# Shaping a minibinder for a globin from Euthyneura

A glutamate sits on a helix of our target, a globin from Euthyneura, with other acidic side chains around it and a basic stretch nearby. What should a 72-residue minibinder offer such a surface? Nothing here is measured: every structure and every effect on binding is a model's prediction.

Target sequence: MAEGASINSGGGGDTRGSHQPPTPDPRLPLTAMQIFKLKKNWKGVKRRLDDTGVEMLIRLFRLEPSTQAQFRDIRHLDTEEQLRTSEELEKHGGAMMASLDEIVNNIENVDEALEKMSQVAQQHRQIQGFTAEQFLLMEQPFLDAIRIILEDRFTDNMDTIYRILIKFILDHLVKAAS

Starting binder: SSFTREEIERLAAFVAALLRVAIERAEGEGVSVIDEFDNAQLDEISPETKAIAKLAQRQRRLLKYLLEQAAQ

Here is the predicted structure of the unmutated complex.
């Protein structure tokens, strides 16, 4: 179709301002406008990746305490004071968020985004006691952490977009780790 | 264990002091920081200044939690 033809790398005619921008890869459950808003809004999360990761992991551990045992160097932490000030927990949360940041940055390049998700899934398969379904536990912790970090920038529209994003990511992680 | 109002106020003062020191050091190293360090700024400053900034961030994380609990 004409819109699809204007996407190819040959780029002969100028389609700016005359036609709608190309539709993103059909494997993505997000529209081009939603991806644009996601990348703009994600800048707020990117400024505080370590804080976001710590918040996510604390909420994961409260949701399902057995997941904390999978992290040997922090399984002994109990109180909010210990968890929120732990350098080790911060390192784990930061690494998790660095992977998510790479996925978001490459979301329009679906093959690269999916490859990163597969790498993450394979890394987790090496964890003693891990099951692929455990990835699904991350949905609410992610949404809650993002809401806290973004404050007023976490609008109803962004909530919708982040729910679509995290479901897409977690569904692939489960498949890749199975 | 719970934190008293006085302990929360002392923690807030400690966080503010650490951030002030980290920001002053960062400026001396050519990195302008207003309220908080982002990841790029943390990668640009010296390891010593980064350690102070990271300690402040960890303590502020606790402070924010305690303030949220107090507001409930």
């Amino acid at each position: 179709m004409a819109e699809g033809a204007s996407i190819n790398s040959g780029g002969g005619g100028d389609t700016r301002g005359s036609h709608q921008p190309p539709t993103p890869d059909p494997r993505l459950p997000l529209t081009a406008m939603q991806i644009f808003k996601l990348k703009k809004n994600w800048k707020g999360v990117k400024r505080r990746l370590d804080d976001t990761g710590v918040e996510m992991l604390i909420r994961l551990f409260r949701l399902e305490p057995s997941t904390q045992a999978q992290f040997r160097d922090i399984r002994h932490l109990d109180t909010e004071e210990q968890l929120r000030t732990s350098e080790e927990l911060e390192k784990h949360g930061g690494a998790m968020m660095a992977s998510l940041d790479e996925i978001v940055n490459n979301i329009e390049n679906v093959d690269e985004a999916l490859e990163k998700m597969s790498q993450v899934a394979q890394q987790h398969r090496q964890i003693q006691g891990f099951t692929a379904e455990q990835f699904l536990l991350m949905e609410q912790p992610f949404l809650d952490a993002i809401r806290i970090i973004l404050e007023d920038r976490f609008t109803d529209n962004m909530d919708t977009i982040y729910r679509i994003l995290i479901k897409f990511i977690l569904d692939h992680l489960v498949k890749a780790a199975s | 264990s719970s934190f008293t109002r006085e302990e929360i106020e002392r923690l807030a003062a400690f966080v503010a002091a650490l951030l002030r020191v980290a920001i002053e050091r960062a400026e001396g190293e050519g990195v302008s920081v207003i309220d908080e360090f982002d990841n790029a700024q943390l990668d640009e400053i010296s390891p010593e200044t980064k350690a102070i900034a990271k300690l402040a961030q960890r303590q502020r994380r606790l402070l924010k939690y305690l303030l949220e609990q107090a507001a409930q």

That glutamate is the target's E90, and it forms salt bridges with K54, R58 and R61 on the binder's third helix. Farther along that helix, L62 rests on the target's E81 and T85, and Y65 on its E80 and R84. The binder's D38 and N39 meet the target's R47 and K46, respectively.

Each candidate makes swaps in the template, meaning the best binder so far.

## Candidate 1

What is your verdict on D38L, K54I and R61D: tighter, looser or the same binding? Far looser, the model predicts.

In the template, K54 pairs with the target's D50 and E90, and R61 with its D51 and E90. Isoleucine has no charge to offer, and aspartate would face those acids with a like charge, which probably explains why no reliable pose emerges. Changing D38, the loop residue against the target's R47, may add to the cost.

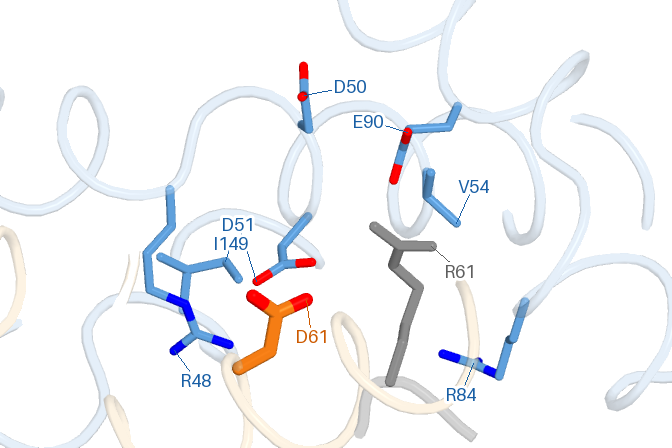
R61D is laid onto the template's pose near the target's D50, D51 and E90, with the old side chain gray, the new one orange and target residues blue. In every panel, a dashed line is a polar contact in that particular model; a bond that most other predictions lack is treated as absent in the text.

## Candidate 2

Could E36Q, R61W and Y65Q give the target a stronger partner than the template? No, a much weaker one is predicted.

The binder's loop residue E36 only grazes the target's R48, so the other swaps are likelier causes. Tryptophan cannot replace the salt bridges of R61, and glutamine lacks the ring that Y65 lays against the target's E80 and R84. The new contacts are too uncertain to read.

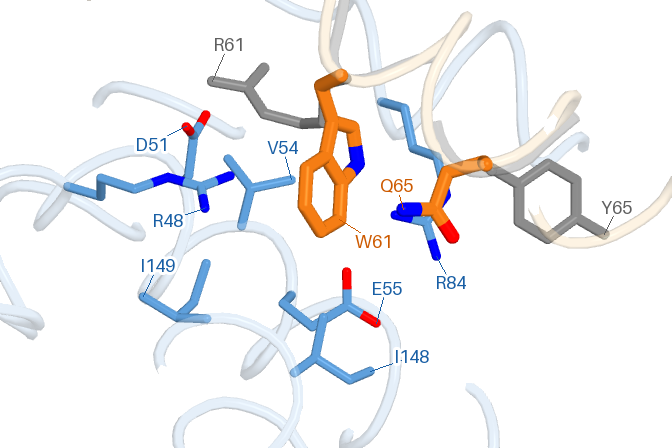
R61W and Y65Q are overlaid on the template's pose beside the target's D51, V54 and R84.

## Candidate 3

Would taking up A22G, I23R and N39S improve our hit? Yes, it is a predicted improvement, and this becomes the template.

On the binder's second helix, N39 hydrogen-bonds to the backbone of the target's K46. Serine keeps that bond and also reaches the backbone of the target's R47 and L49, while its own backbone bonds to that of R47. The shorter side chain plausibly lets the chains draw closer. Meanwhile, the binder's R61 shifts some packing from the target's R84 to D51. Positions 22 and 23, on the first helix, make no lasting target contact, but serine cannot take sole credit.

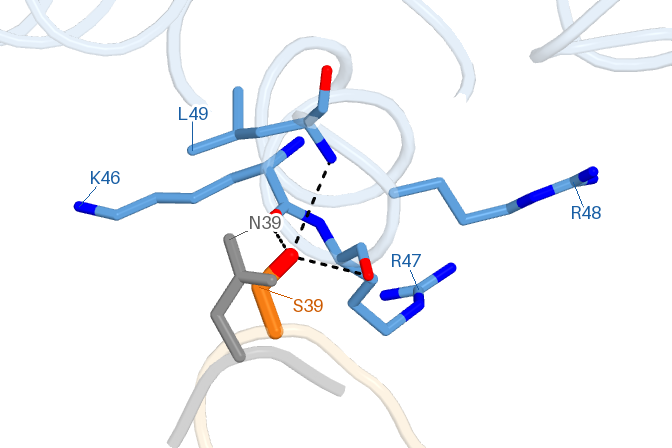
N39S is shown beside the target's K46, R47, R48 and L49.

## Candidate 4

With D38E, S39A, R58K and Y65R, does the binder hold on as well as before? No, it is expected to hold on far less well.

No dependable pose is found. Alanine removes the hydroxyl that S39 offers the target's backbone, and Y65R would put a positive charge beside the target's R84. D38E and R58K preserve charge but alter reach and shape, so even these mild swaps may contribute.

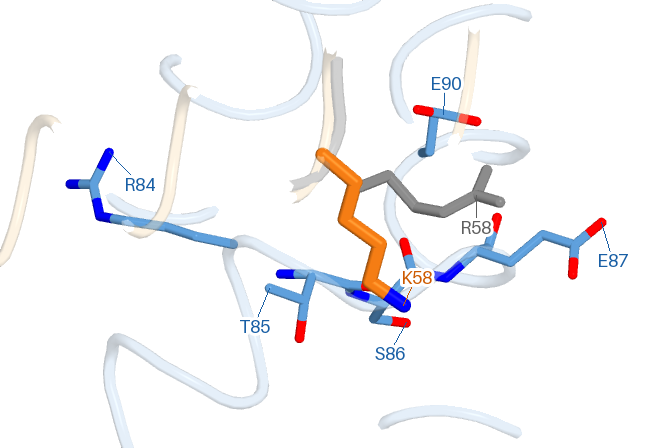
R58K is placed on the template's pose near the target's T85, E87 and E90.

## Candidate 5

What's the binding verdict on S1F, F3H, D38I and K64E? Unfavorable, with much weaker computed binding.

The binder's K64 lies near the target's R48, so reversing its charge looks attractive. But the candidate also replaces the loop residues F3 and D38, which lean on the target's E81 and R47, and S1, which has no regular partner. Without a trustworthy pose, we cannot tell whether K64E helps or hurts.

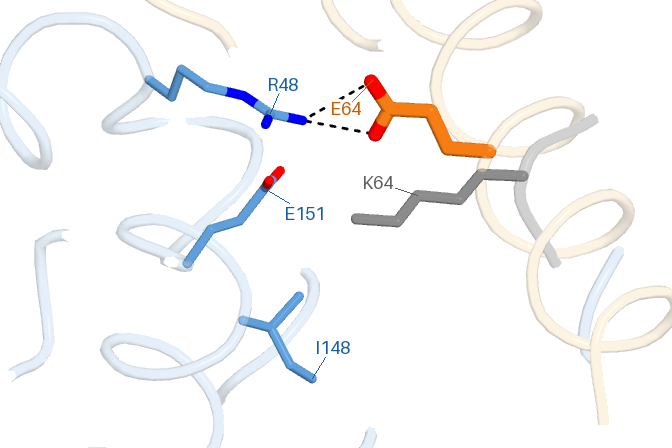
K64E appears with the target's R48, I148 and E151.

## Candidate 6

Do R61P and Y65N make binding tighter, looser or the same? Much looser, by prediction.

Proline removes R61's pairing with the target's D51 and E90 and, lacking a backbone NH, may also distort the third helix. Asparagine offers less packing surface than Y65. The model cannot place this binder with confidence.

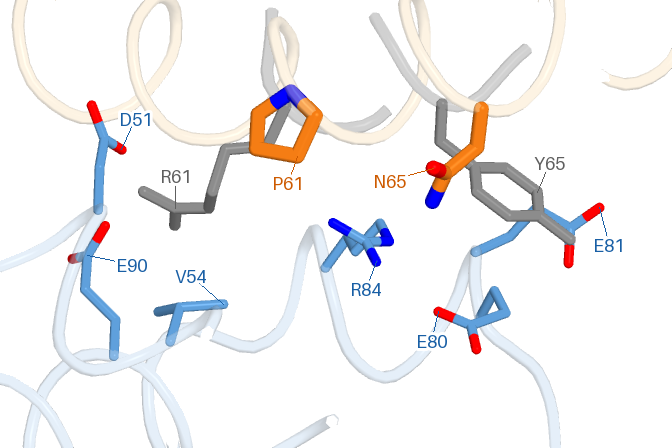
R61P and Y65N are laid onto the template's pose near the target's D51, E80, R84 and E90.

## Candidate 7

Does the target get a stronger partner from K54G and R58L? No, the modelled partner is far weaker.

Both swaps remove positive charges facing the target's E90, and glycine tends to loosen a helix. No clear pose remains, which suggests that the binder's R61 cannot hold this acidic patch alone.

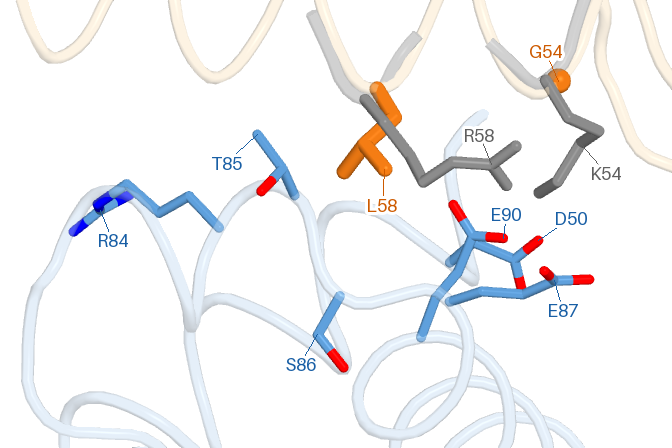
R58L and K54G are superimposed on the template's pose by the target's D50, E87 and E90.

## Candidate 8

Would trading the template for the L19F, I34S, E44L and L55E variant improve our hit? Yes, the model sees an improvement, and all four swaps carry forward.

They fall on the first helix, a loop, the second helix and the third helix, respectively. None touches the target consistently before or after, so the contacts do not explain the gain.

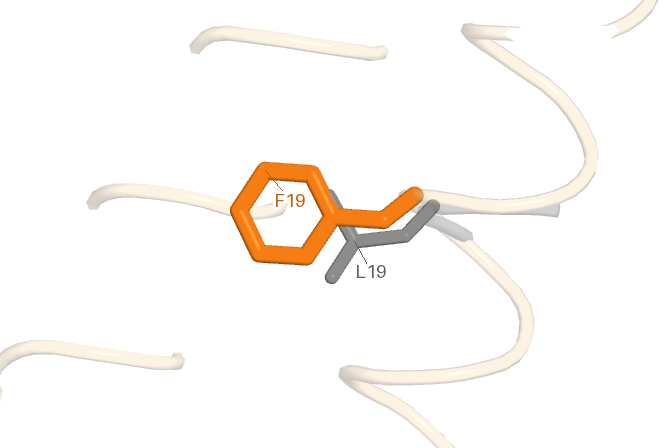
L19F is shown with no target residue close enough to draw.

## Candidate 9

Does the F3R and Q59N variant still grip the target as well? No, its predicted grip is weaker.

Arginine turns F3's packing against the target's E81 into a salt bridge, while asparagine gives up Q59's faint touch on the target's T85. Elsewhere, the binder's S39 loses hydrogen bonds to the backbone of the target's R47 and L49. Those losses may outweigh the new charge pair.

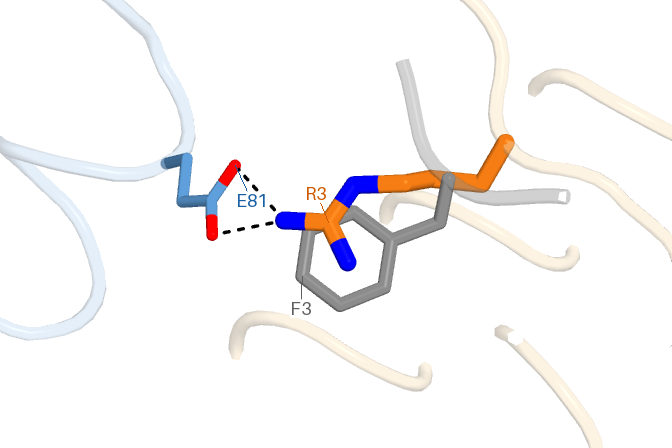
F3R is shown next to the target's E81.

## Candidate 10

How would you judge D38M, R60A, R61N and Y65L? Unfavorable: binding is predicted to be much weaker.

The binder's R60 and R61 both form salt bridges with the target's D51, and neither replacement can. Alanine does remove a like charge near the target's R48, but that seems small compensation, especially with the packing at binder positions 38 and 65 also at risk. The pose is unresolved.

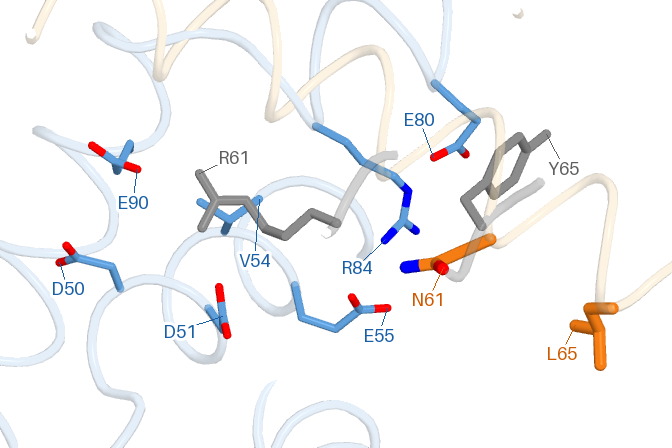
R61N and Y65L are set on the template's pose near the target's D51, E80, R84 and E90.

## Candidate 11

Your verdict on F14V and A40S: tighter, looser or the same? Tighter in the model, so this becomes the template.

Valine shrinks a side chain on the first helix, and serine adds a hydroxyl beside the binder's S39. Neither position has a steady target contact in either form. An effect on the binder's own fold is possible, but the contacts leave the cause open.

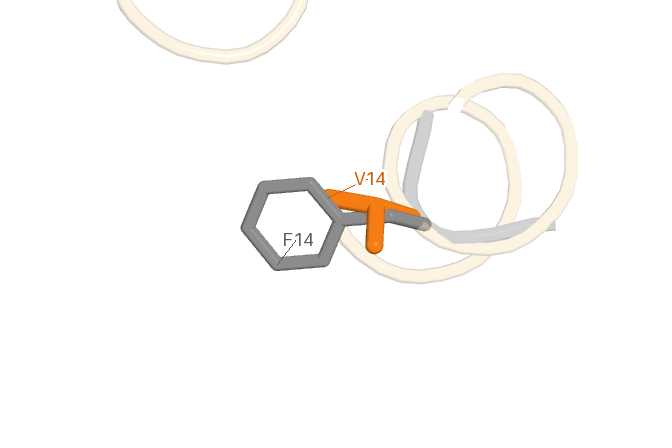
F14V is shown without target residues, as none lies near enough.

## Candidate 12

Can R58Q and L62V offer the target a stronger partner? No, the prediction is a much weaker one.

Glutamine still rests on the target's T85 and hydrogen-bonds to its E87, but loses E90. The shorter valine keeps the target's E81 and lets go of T85. The binder's K54 trades the target's D50 for E87, and its S39 stops packing against the target's L49. A new salt bridge from the binder's E68 to the target's R59 apparently cannot make up for the lost charge and reach.

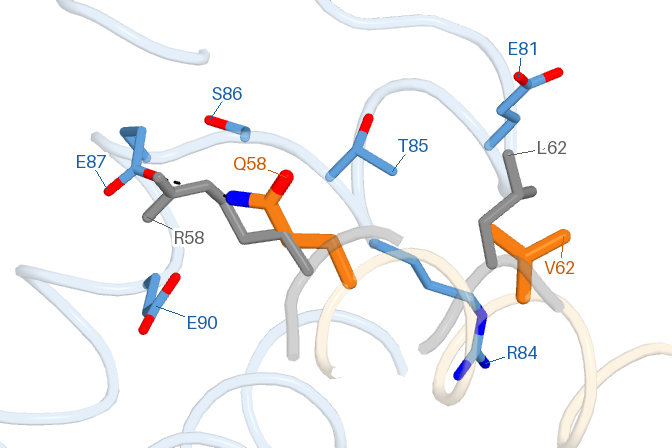
R58Q and L62V appear with the target's E81, T85, E87 and E90.

## Candidate 13

Would adopting Q59V and Y65H improve our hit? No, it is a large computed setback.

Histidine packs against the target's R84 and hydrogen-bonds to it, but no longer covers E80. Valine loses Q59's light touch on the target's T85. The binder's F3 and R58 also lose packing on the target's E81 and T85, respectively, suggesting that this whole edge loosens.

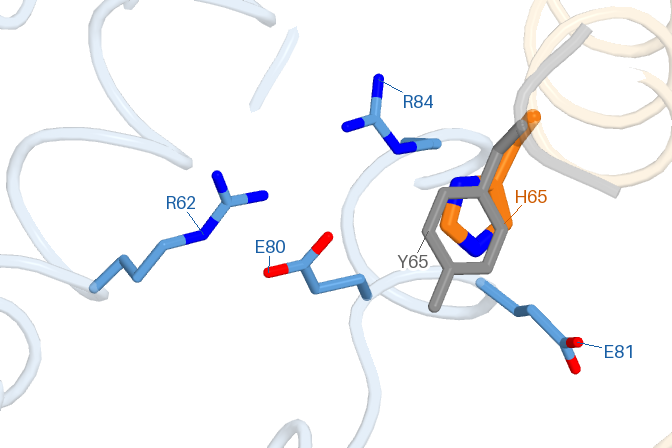
Y65H is shown among the target's R62, E80, E81 and R84.

## Candidate 14

Does the binder hold on as well with Q59D and K64R? No, far less well, according to the model.

Both swaps lie on the third helix. Arginine keeps a positive charge near the target's R48, while aspartate brings a negative one to the edge of a largely acidic site. Repulsion is plausible, but no credible pose emerges, and the old contacts hardly explain so large a drop.

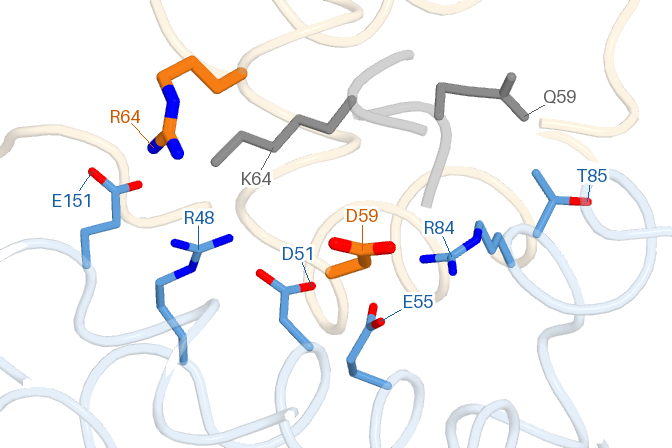
K64R and Q59D are overlaid on the template's pose near the target's R48, D51 and T85.

## Candidate 15

What's the verdict on F37K, K54E, R61M and K64M? Unfavorable, with far weaker binding expected.

The pose is uncertain, but K54E would point an acid at the target's D50 and E90, and F37K would set a positive charge near its R47. Methionine at binder position 61 might pack, yet cannot form salt bridges. Any relief from K64M beside the target's R48 is hidden.

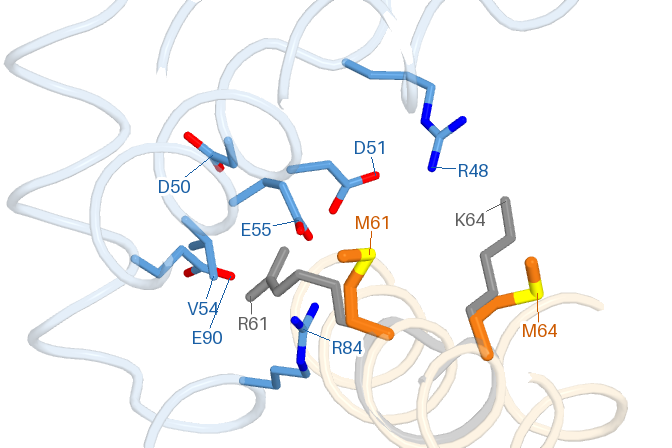
R61M and K64M are placed on the template's pose beside the target's R48, D51, V54 and E90.

## Candidate 16

Is binding tighter, looser or the same with F37L and R58V? Far looser, as modelled.

The binder's loop residue F37 only brushes the target's R47, whereas R58 lies along the target's T85 and E87 and pairs with E90. Valine is short, uncharged and poorly suited to helices, making it the likelier reason that no convincing pose is found.

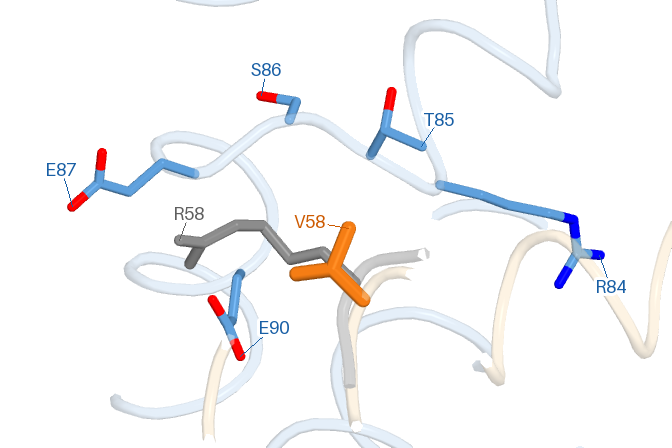
R58V is laid onto the template's pose near the target's T85, E87 and E90.

## What this target wants

Candidate 11 is the best design overall, predicted to bind far better than the start. It carries F14V, L19F, A22G, I23R, I34S, N39S, A40S, E44L and L55E.

Final binder: SSFTREEIERLAAVVAALFRVGRERAEGEGVSVSDEFDSSQLDLISPETKAIAKEAQRQRRLLKYLLEQAAQ

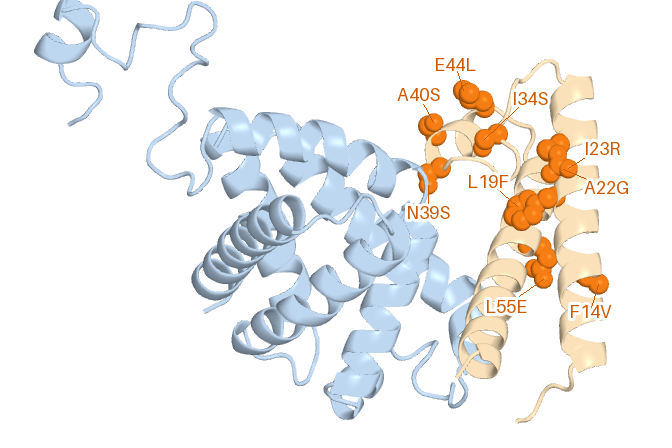
The final complex shows the target in pale blue and the binder in pale orange, with side chains that differ from the start as orange spheres.

The predictions favor long, positive side chains on the binder's third helix. K54, R58 and R61 converge on the target's E90, with K54 also reaching its D50, and R60 and R61 its D51. Beside them, the favored designs keep broad packing surfaces at F3, L62 and Y65, against the target's E80, E81, R84 and T85. They also pair the binder's D38 with the target's R47, and offer the nearby target backbone a small hydrogen-bonding serine at binder position 39.

No swap is tested alone, so these preferences are inferences. The predictions argue against neutralizing or reversing the positive cluster, putting proline or glycine into it, or giving up the tyrosine at binder position 65. They favor keeping that face intact while exploring positions away from the target.